A valine on a helix of the target, a bacterial nucleotidyltransferase domain-containing protein, stood out in the site because the starting nanobody met it through both its side chain and its backbone. Nonpolar residues lay beside it, with a lysine and a glutamate nearby.

Target sequence: MNRQDAKSAKKKISKRTPAVREARAIYTAPRSFPWMPITDEKIQQAAQKIANAAHPEKIILFGSFAYGTPTPDSDVDFFVVMKSRKLIRKRMMDLSDILDPRPFPVDIITRTPAELTHRLEIGDCFFKEIVNKGKVLYERRTS

Starting nanobody sequence: DVQLQASGGGSVQAGGSLRLSCVASQNIEDINVMGWYRQVPGSQRERVALIAAFYKHYAGSVEGRFTISRDNAKNSIYLQMNNLKPEDSAVYYCRASKYGVYWGQGTQVTVSS

The predicted pose of the binder on its target:
């Protein structure tokens, strides 16, 4: 484990004790924000709101809240698999609007089943991580 | 390198069932994405099914009839093929995606009407 400093890929950022100087944590006492604490229940409630409005195939939690250590600056990362004929930017705007006003900082990405399957087939490490390590929050019953 | 050994093909009448197996030479938990493809002579291989830990995908032509699954303890994936049709006749290949793409040898499935 790297003892200092961490950054995630694109815009993901966000971000652990007694070796006195060395372990002066960049994680000071928890900051108090109106949305804190971000609990599993609040995360599930947000996912359900997306599910009710967008009727996706699957919603997967990824990033620090799923398989990392969230910091006070961490966004909750949702991956939404849903069928759509819209451009990806429009899909992301529509999903973001469902959560307005946001209960906590959120980042939403989306792909259709065809788009996701293609990314997995060509070996895309980002999506491989999501579908192998993420936490499934919602899944539509398959036909 | 990942070595894959597919088996379980054979001949069956339409409406019948077969179960294909694919054994990997490495721990399949370390092989993030695996799948089944099929090929009729003169055509490109087509994806039949794909599996990851929390995602499965099926070709529309087989959805509802075929089931892909993993057994980590046996380092295997399977394809349960039910209600087989003559158009399902093909050579079936197991595929793994890890550092690169790896293919097993094919197993023939023949469905007679």
């Amino acid at each position: 484990m790297n003892r200092q400093d961490a950054k995630s890929a694109k815009k993901k950022i966000s971000k652990r004790t007694p070796a006195v100087r060395e372990a002066r944590a960049i994680y000071t006492a928890p900051r108090s924000f109106p949305w804190m604490p971000i609990t599993d229940e609040k995360i599930q409630q947000a996912a359900q709101k997306i599910a009710n409005a967008a009727h996706p195939e699957k919603i997967i939690l990824f990033g620090s809240f799923a398989y990392g250590t969230p910091t006070p600056d961490s966004d909750v990362d949702f991956f939404v698999v849903m069928k759509s004929r819209k451009l990806i930017r429009k899909r992301m705007m529509d999903l973001s609007d469902i959560l307005d006003p946001r209960p906590f900082p959120v980042d939403i990405i989306t792909r259709t089943p065809a788009e996701l399957t293609h990314r997995l087939e060509i070996g895309d490490c980002f999506f491989k991580e999501i579908v192998n390590k993420g936490k499934v929050l919602y899944e539509r019953r398959t036909s | 390198d990942v070595q894959l050994q597919a088996s379980g093909g054979g001949s069956v009448q339409a409406g019948g069932s077969l179960r294909l197996s694919c054994v990997a030479s490495q721990n399949i938990e370390d092989i993030n994405v695996m799948g089944w493809y099929r090929q009729v002579p003169g055509s490109q291989r087509e994806r039949v099914a794909l599996i990851a830990a929390f995602y499965k995908h099926y070709a529309g032509s087989v959805e509802g009839r075929f089931t892909i699954s993993r057994d980590n303890a046996k380092n295997s994936i399977y394809l349960q093929m039910n209600n087989l049709k003559p158009e399902d006749s093909a050579v079936y290949y197991c595929r793994a995606s890890k550092y690169g793409v790896y293919w097993g040898q094919g197993t023939q499935v023949t469905v007679s009407s």

All structures and all gains or losses in binding described here were computed, and none was checked by experiment. Residues are numbered sequentially along each chain, not by an antibody scheme.

That valine, V131, faced the binder's CDR2, which also reached target K58, T117, L120 and N132. CDR1 lay against target L120 and K128, CDR3 made hydrogen bonds to E121 and K128, and the binder's framework residues Y37 and R47 also engaged E121. Each mutant was built from the best design so far, called the parent, and compared with it.

The first mutant changed A to R at position 52 of the binder, in CDR2, where the alanine's methyl group rested on target V131. The modelled interface deteriorated sharply, and the starting design remained the parent. No reliable placement emerged for the mutant, but a long, charged side chain probably could not fit where a methyl group had met a nonpolar surface.

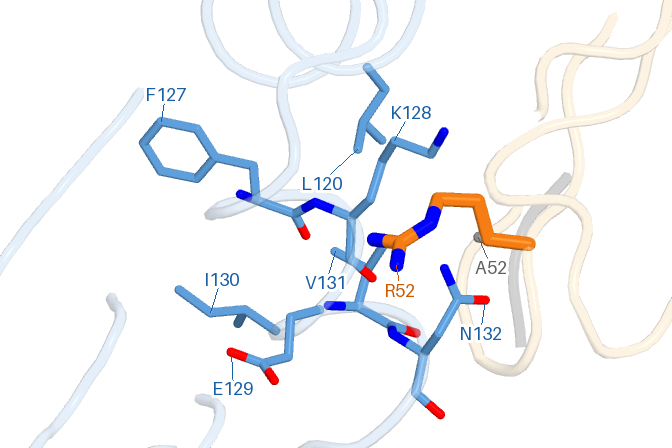
A to R at position 52, with the old side chain in gray, the new one in orange and target residues, including L120, K128 and V131, in blue. Dashes in these pictures mark polar contacts in a single prediction; only those that persist from model to model count as bonds in the text.

Next came F to P at position 54, also in CDR2. The phenylalanine lay against target V131, N132, K133 and V136 and made backbone hydrogen bonds with K58 and V131. This substitution was predicted to be severely damaging and was dropped. The complex could not be modelled with confidence. Proline lacks an amide hydrogen and restricts the main chain, either of which could have upset the backbone pairing.

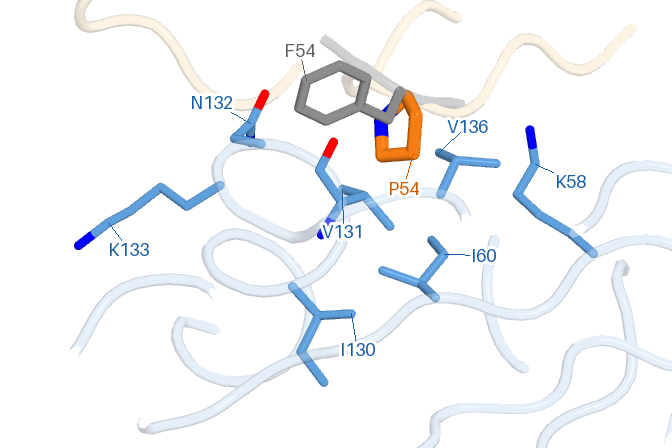
F to P at position 54, with target K58, V131, N132 and V136.

The same phenylalanine, with its ring against target V131 to K133, was then changed from F to L at position 54. The mutant was superior by the score and became the parent. Leucine preserved the backbone hydrogen bonds and the contacts with V131 and V136, while exchanging N132 and K133 for I60 and G134. Binder Y37 also gained packing against target E121. A branched aliphatic side chain seems to have suited this hydrophobic patch better than a flat ring.

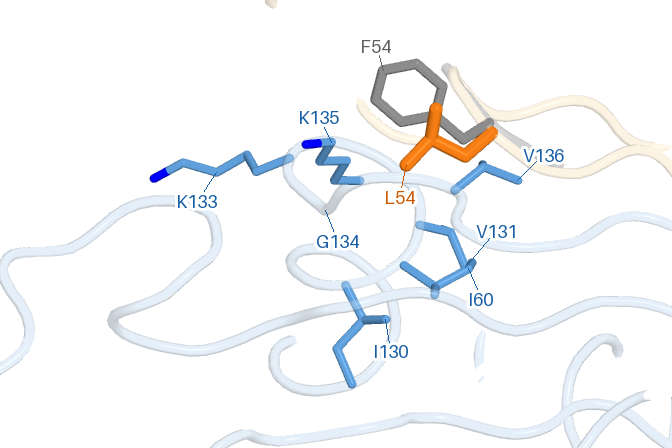
F to L at position 54, among target I60, V131, G134 and V136.

L to W at position 54 replaced the leucine that now touched target I60, V131, G134 and V136. The result was far inferior by the score, so leucine stayed. Tryptophan reached target K58, I60, F79, I130, V131 and V136 and hydrogen-bonded to the backbone of I130 and V131. However, the hydrogen bond to K58 disappeared, binder V33 lost target K128, and binder L50 lost target L120. Making room for the indole may have shifted the nanobody, gaining local contacts at the expense of others.

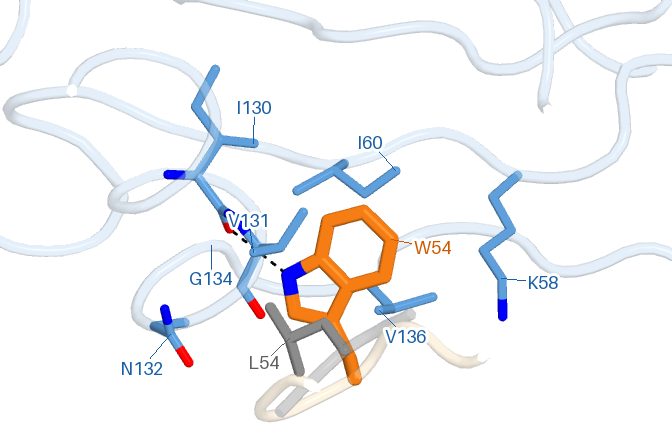
L to W at position 54, near target K58, I60, I130 and V131.

A double mutant combined N to D at position 32 in CDR1 with S to N at position 97 in CDR3. The old asparagine lay against target K128 and made a backbone hydrogen bond to N132, while the serine hydrogen-bonded to K128. The modelled interface improved, and both substitutions were carried forward. D32 kept the earlier contacts and added a salt bridge to K128, and N97 maintained the hydrogen bond to that lysine. Elsewhere, binder R47 and L50 settled against target E121, while binder L54 lost target I60 and binder K98 lost its backbone hydrogen bond to K128. The new charge pair is a plausible cause of the gain, but neither substitution was tested alone.

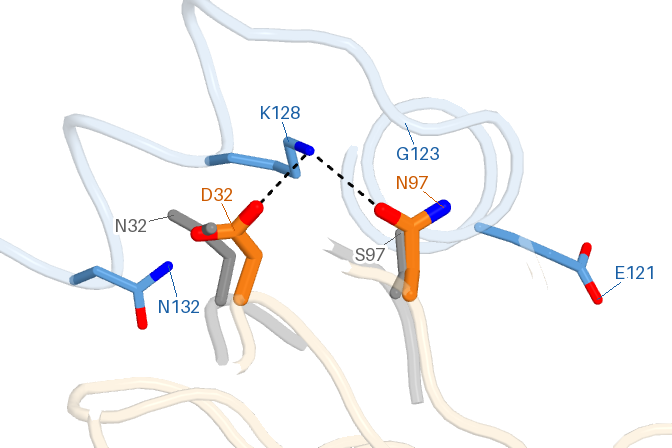
N to D at position 32 and S to N at position 97, with target E121, K128 and N132.

A to L at position 53 was paired with K to S at position 98. The CDR2 alanine touched target N132 and made a backbone hydrogen bond to it, whereas the CDR3 lysine only grazed target K128. The pair was predicted to be highly damaging and was not kept. No dependable binding geometry was found. Leucine may have crowded N132, although an effect of serine on CDR3 could not be excluded.

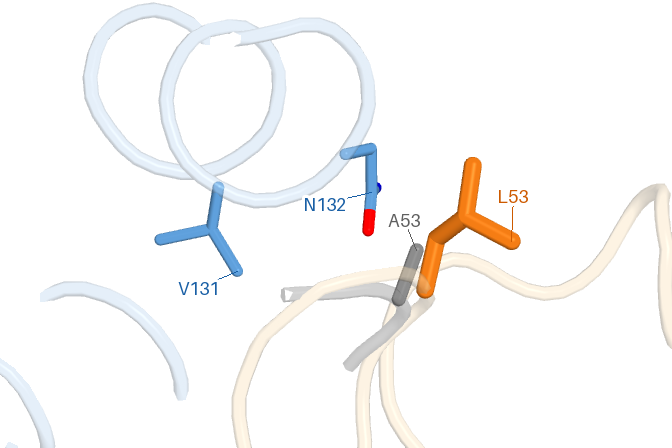
A to L at position 53, beside target V131 and N132.

Another mutant carried V to L at position 33 in CDR1 and L to Y at position 50 in CDR2. Both old residues leaned on target L120, with the valine also touching K128 and the leucine E121. By the score this mutant was greatly inferior, and the parent stood. Its position on the target was uncertain. Enlarging two side chains around the same target leucine may have overfilled the space, though either alone might have been responsible.

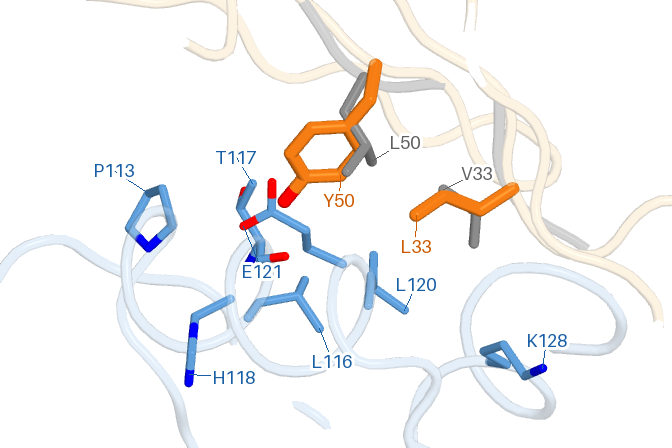
V to L at position 33 and L to Y at position 50, with target T117, L120, E121 and K128.

A to V at position 53 came together with L to Y at position 54. In the parent, the alanine contacted target N132, and the leucine contacted V131, G134 and V136. The modelled interface deteriorated, and neither substitution was retained. Valine reproduced the alanine's contacts, and binder N97 gained a hydrogen bond to the backbone of target E121. Tyrosine kept the backbone hydrogen bonds but lay on V131, N132, K133 and V136, just as phenylalanine had. That resemblance suggests a ring again fitted less well than leucine, although the valine may have contributed.

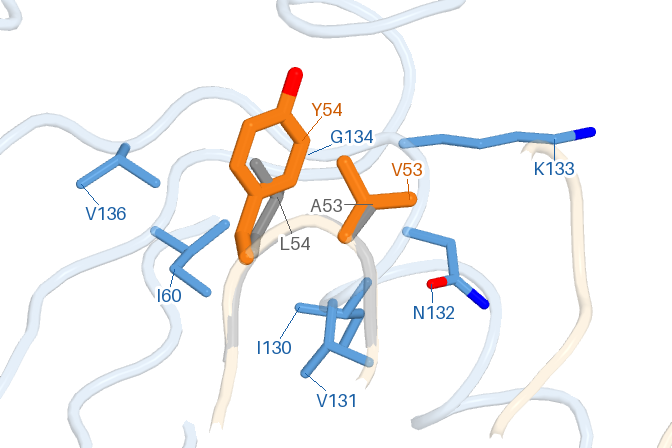
A to V at position 53 and L to Y at position 54, with target V131, N132, K133 and V136.

The next pair was D to S at position 32 and A to V at position 52. The aspartate had formed the salt bridge with target K128, and the alanine had sat on V131. Prediction marked the combination as very damaging, and it was set aside. Without a trustworthy model of the complex, lost charge pairing and crowding at V131 were both possible explanations.

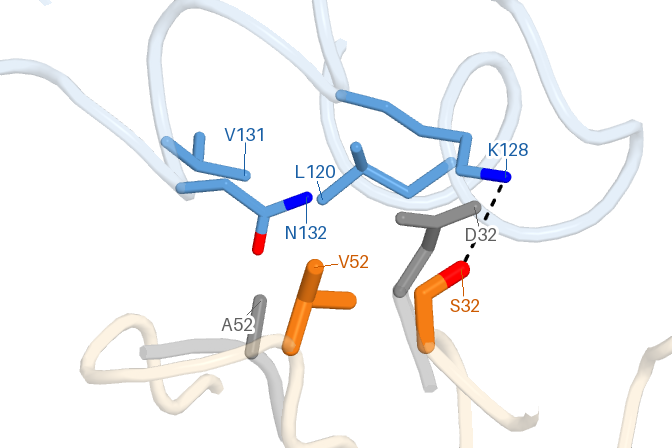
D to S at position 32 and A to V at position 52, with target L120, K128, V131 and N132.

Two CDR2 neighbours then changed together, L to M at position 54 and Y to S at position 55. The leucine touched target V131, G134 and V136. The tyrosine covered target L116, L120 and V131 and hydrogen-bonded to T117 and the backbone of P113. A large deterioration of the modelled interface followed, leaving the parent in place. The new contacts could not be assigned. Serine is probably too short to replace either the ring's packing or the reach of its hydroxyl, but methionine's share of the loss was unknown.

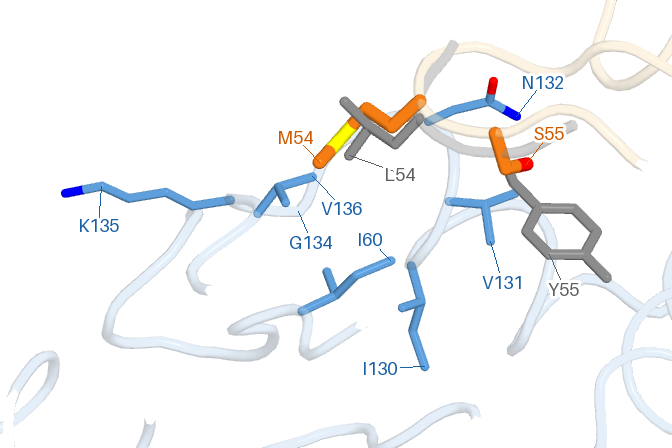
L to M at position 54 and Y to S at position 55, with target I60, V131, G134 and V136.

V to F at position 33 was tried with L to I at position 54, altering residues that met target L120 and K128 in the first case and V131, G134 and V136 in the second. The mutant proved far inferior by the score and was discarded. It had no well-defined bound arrangement. Phenylalanine may have been too bulky beside L120, or isoleucine, which branches next to the main chain, may have disturbed the backbone pairing with V131.

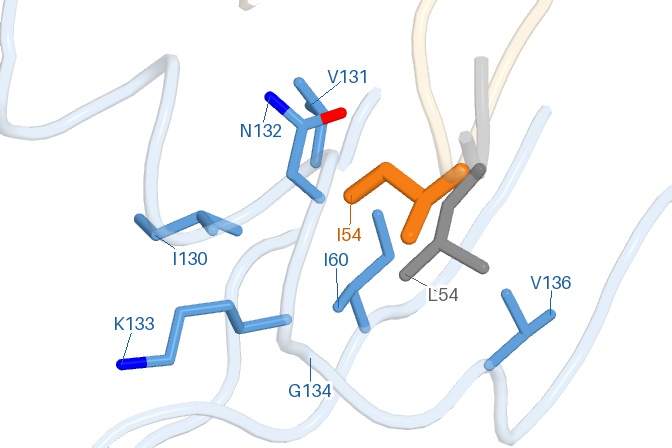
L to I at position 54, near target I60, V131 and V136.

A to V at position 52 was then made alone, replacing the methyl group on target V131 while binder D32 stayed. It was predicted to be strongly damaging, and alanine was retained. Again no convincing complex was obtained. Valine was therefore enough to cause a large predicted loss without any change at position 32. Together with the arginine result, this suggested very little spare room at position 52, even for a nonpolar group.

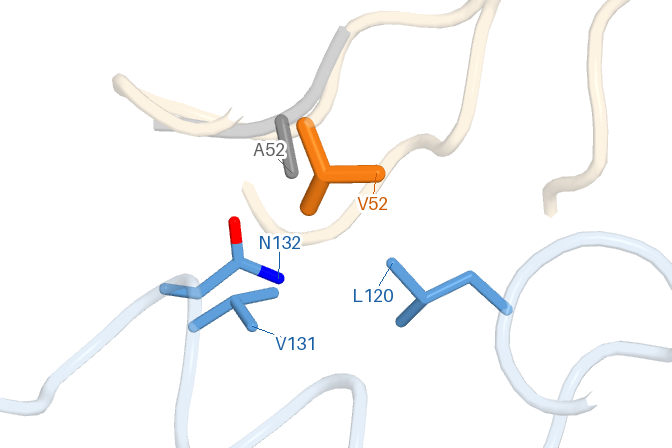
A to V at position 52, with target L120, V131 and N132.

V to I at position 33 accompanied A to Y at position 52. The valine had rested against target L120 and K128, and the alanine against V131. The modelled interface deteriorated greatly, so the parent was unchanged. Although the mutant could not be placed reliably, an oversized tyrosine would fit the pattern at position 52. Little could be concluded about the isoleucine.

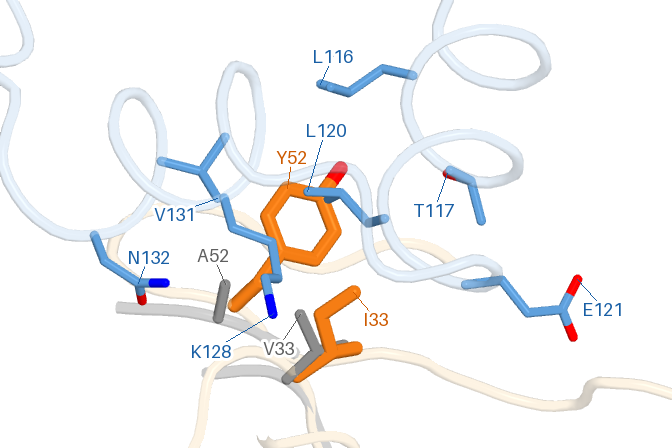
V to I at position 33 and A to Y at position 52, with target L116, L120, K128 and V131.

H to S at position 57 in CDR2 was combined with Y to D at position 99 in CDR3. In the parent, the histidine lay against target P113 and T117, and the tyrosine had no persistent contact with the target. The pair was predicted to be advantageous, and this mutant became the parent. Serine touched T117 and hydrogen-bonded to it, while D99 found no steady partner. Binder L54 regained target I60 and binder K98 regained its backbone hydrogen bond to target K128, though binder L50 lost target L120. A small hydroxyl side chain may have let CDR2 seat better, but an indirect effect of the aspartate on loop shape or charge was also possible.

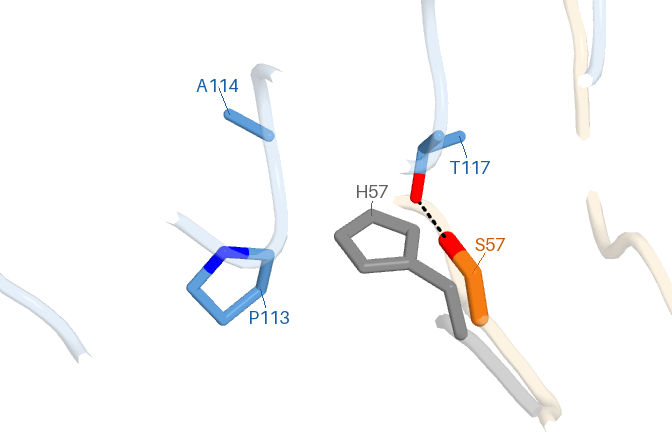
H to S at position 57, beside target P113, A114 and T117.

R to H at position 95 replaced a CDR3 arginine that hydrogen-bonded to the backbone of target E121. This mutant was inferior by the score, and arginine was kept. Histidine made no lasting contact with the target, and binder Y55 lost its hydrogen bond to target T117. The shorter side chain probably could not span the distance to E121.

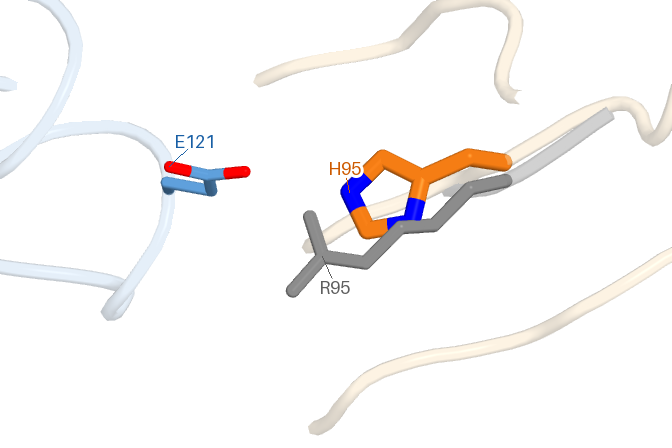
R to H at position 95, with target E121.

Two CDR2 leucines were replaced at once, L to S at position 50 and L to G at position 54. The first had touched target E121, and the second I60, V131, G134 and V136. The modelled interface deteriorated severely, and both leucines stayed. No credible bound structure resulted. Glycine would leave the hydrophobic patch uncovered and loosen the loop, and serine would remove nonpolar bulk, but their effects could not be separated.

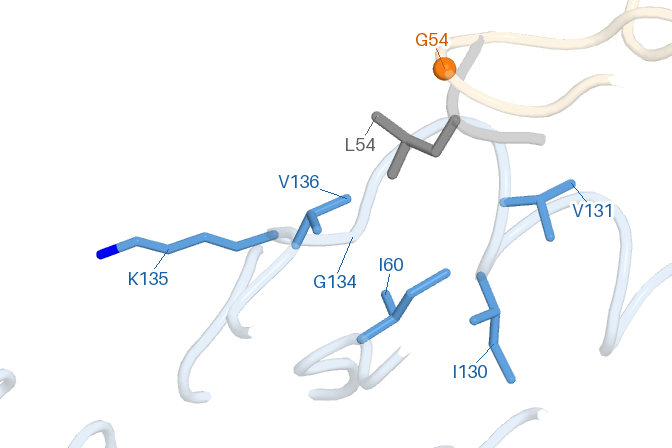
L to G at position 54, with target I60, V131, G134 and V136.

L to N at position 50 changed only the leucine lying against target E121. The substitution was predicted to be very damaging and was rejected. The model was too uncertain to show what asparagine touched. Since it is close to leucine in size, the loss of hydrophobic character was a likely cause, perhaps affecting the nanobody's own packing too. The contact with E121 alone did not explain so large an effect.

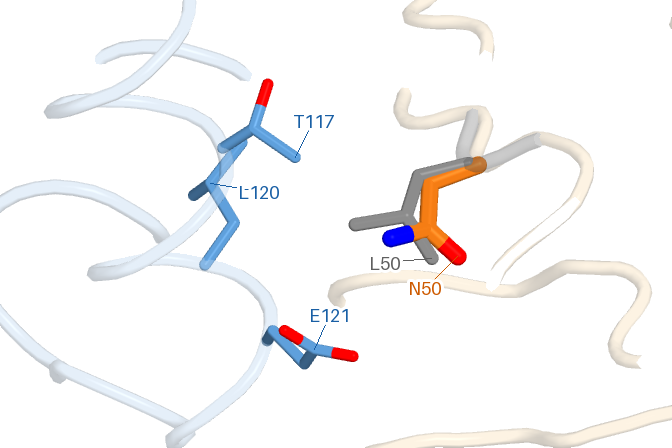
L to N at position 50, near target T117, L120 and E121.

The best design overall carried N to D at position 32, F to L at position 54, H to S at position 57, S to N at position 97 and Y to D at position 99. It was far superior to the start by the score, and its interface was predicted with confidence.

Final nanobody sequence: DVQLQASGGGSVQAGGSLRLSCVASQNIEDIDVMGWYRQVPGSQRERVALIAALYKSYAGSVEGRFTISRDNAKNSIYLQMNNLKPEDSAVYYCRANKDGVYWGQGTQVTVSS

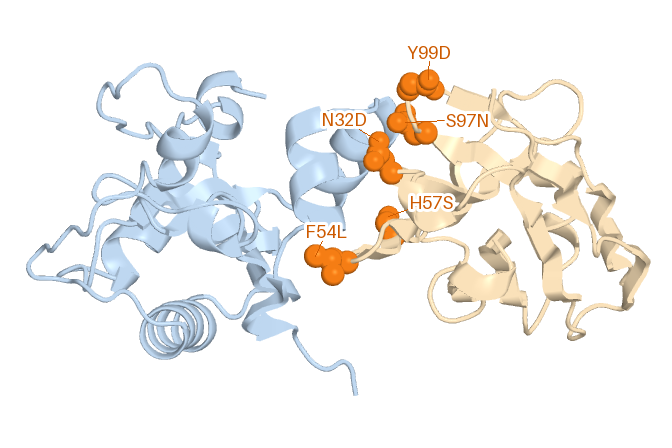
The whole final complex, with the target in pale blue, the binder in pale orange and the side chains that differ from the start as orange spheres.

For this target, the predictions favored a CDR2 fitted closely around target V131. That meant alanine at binder position 52 and leucine at 54, whose side chain reached target I60 and V136 while its backbone bonded to K58 and V131. Single substitutions also supported a hydrophobic leucine at binder position 50 and a long hydrogen-bond donor, arginine, at 95, both facing target E121.

Paired substitutions gave less certain support for an acidic residue at binder position 32 opposite target K128, compact residues at 33 and 53, tyrosine at 55 over target L116 and L120, and a small hydroxyl side chain at 57 beside target T117. The predictions argued against enlarging position 52, placing proline or an aromatic ring at 54, making 50 polar or shortening 95.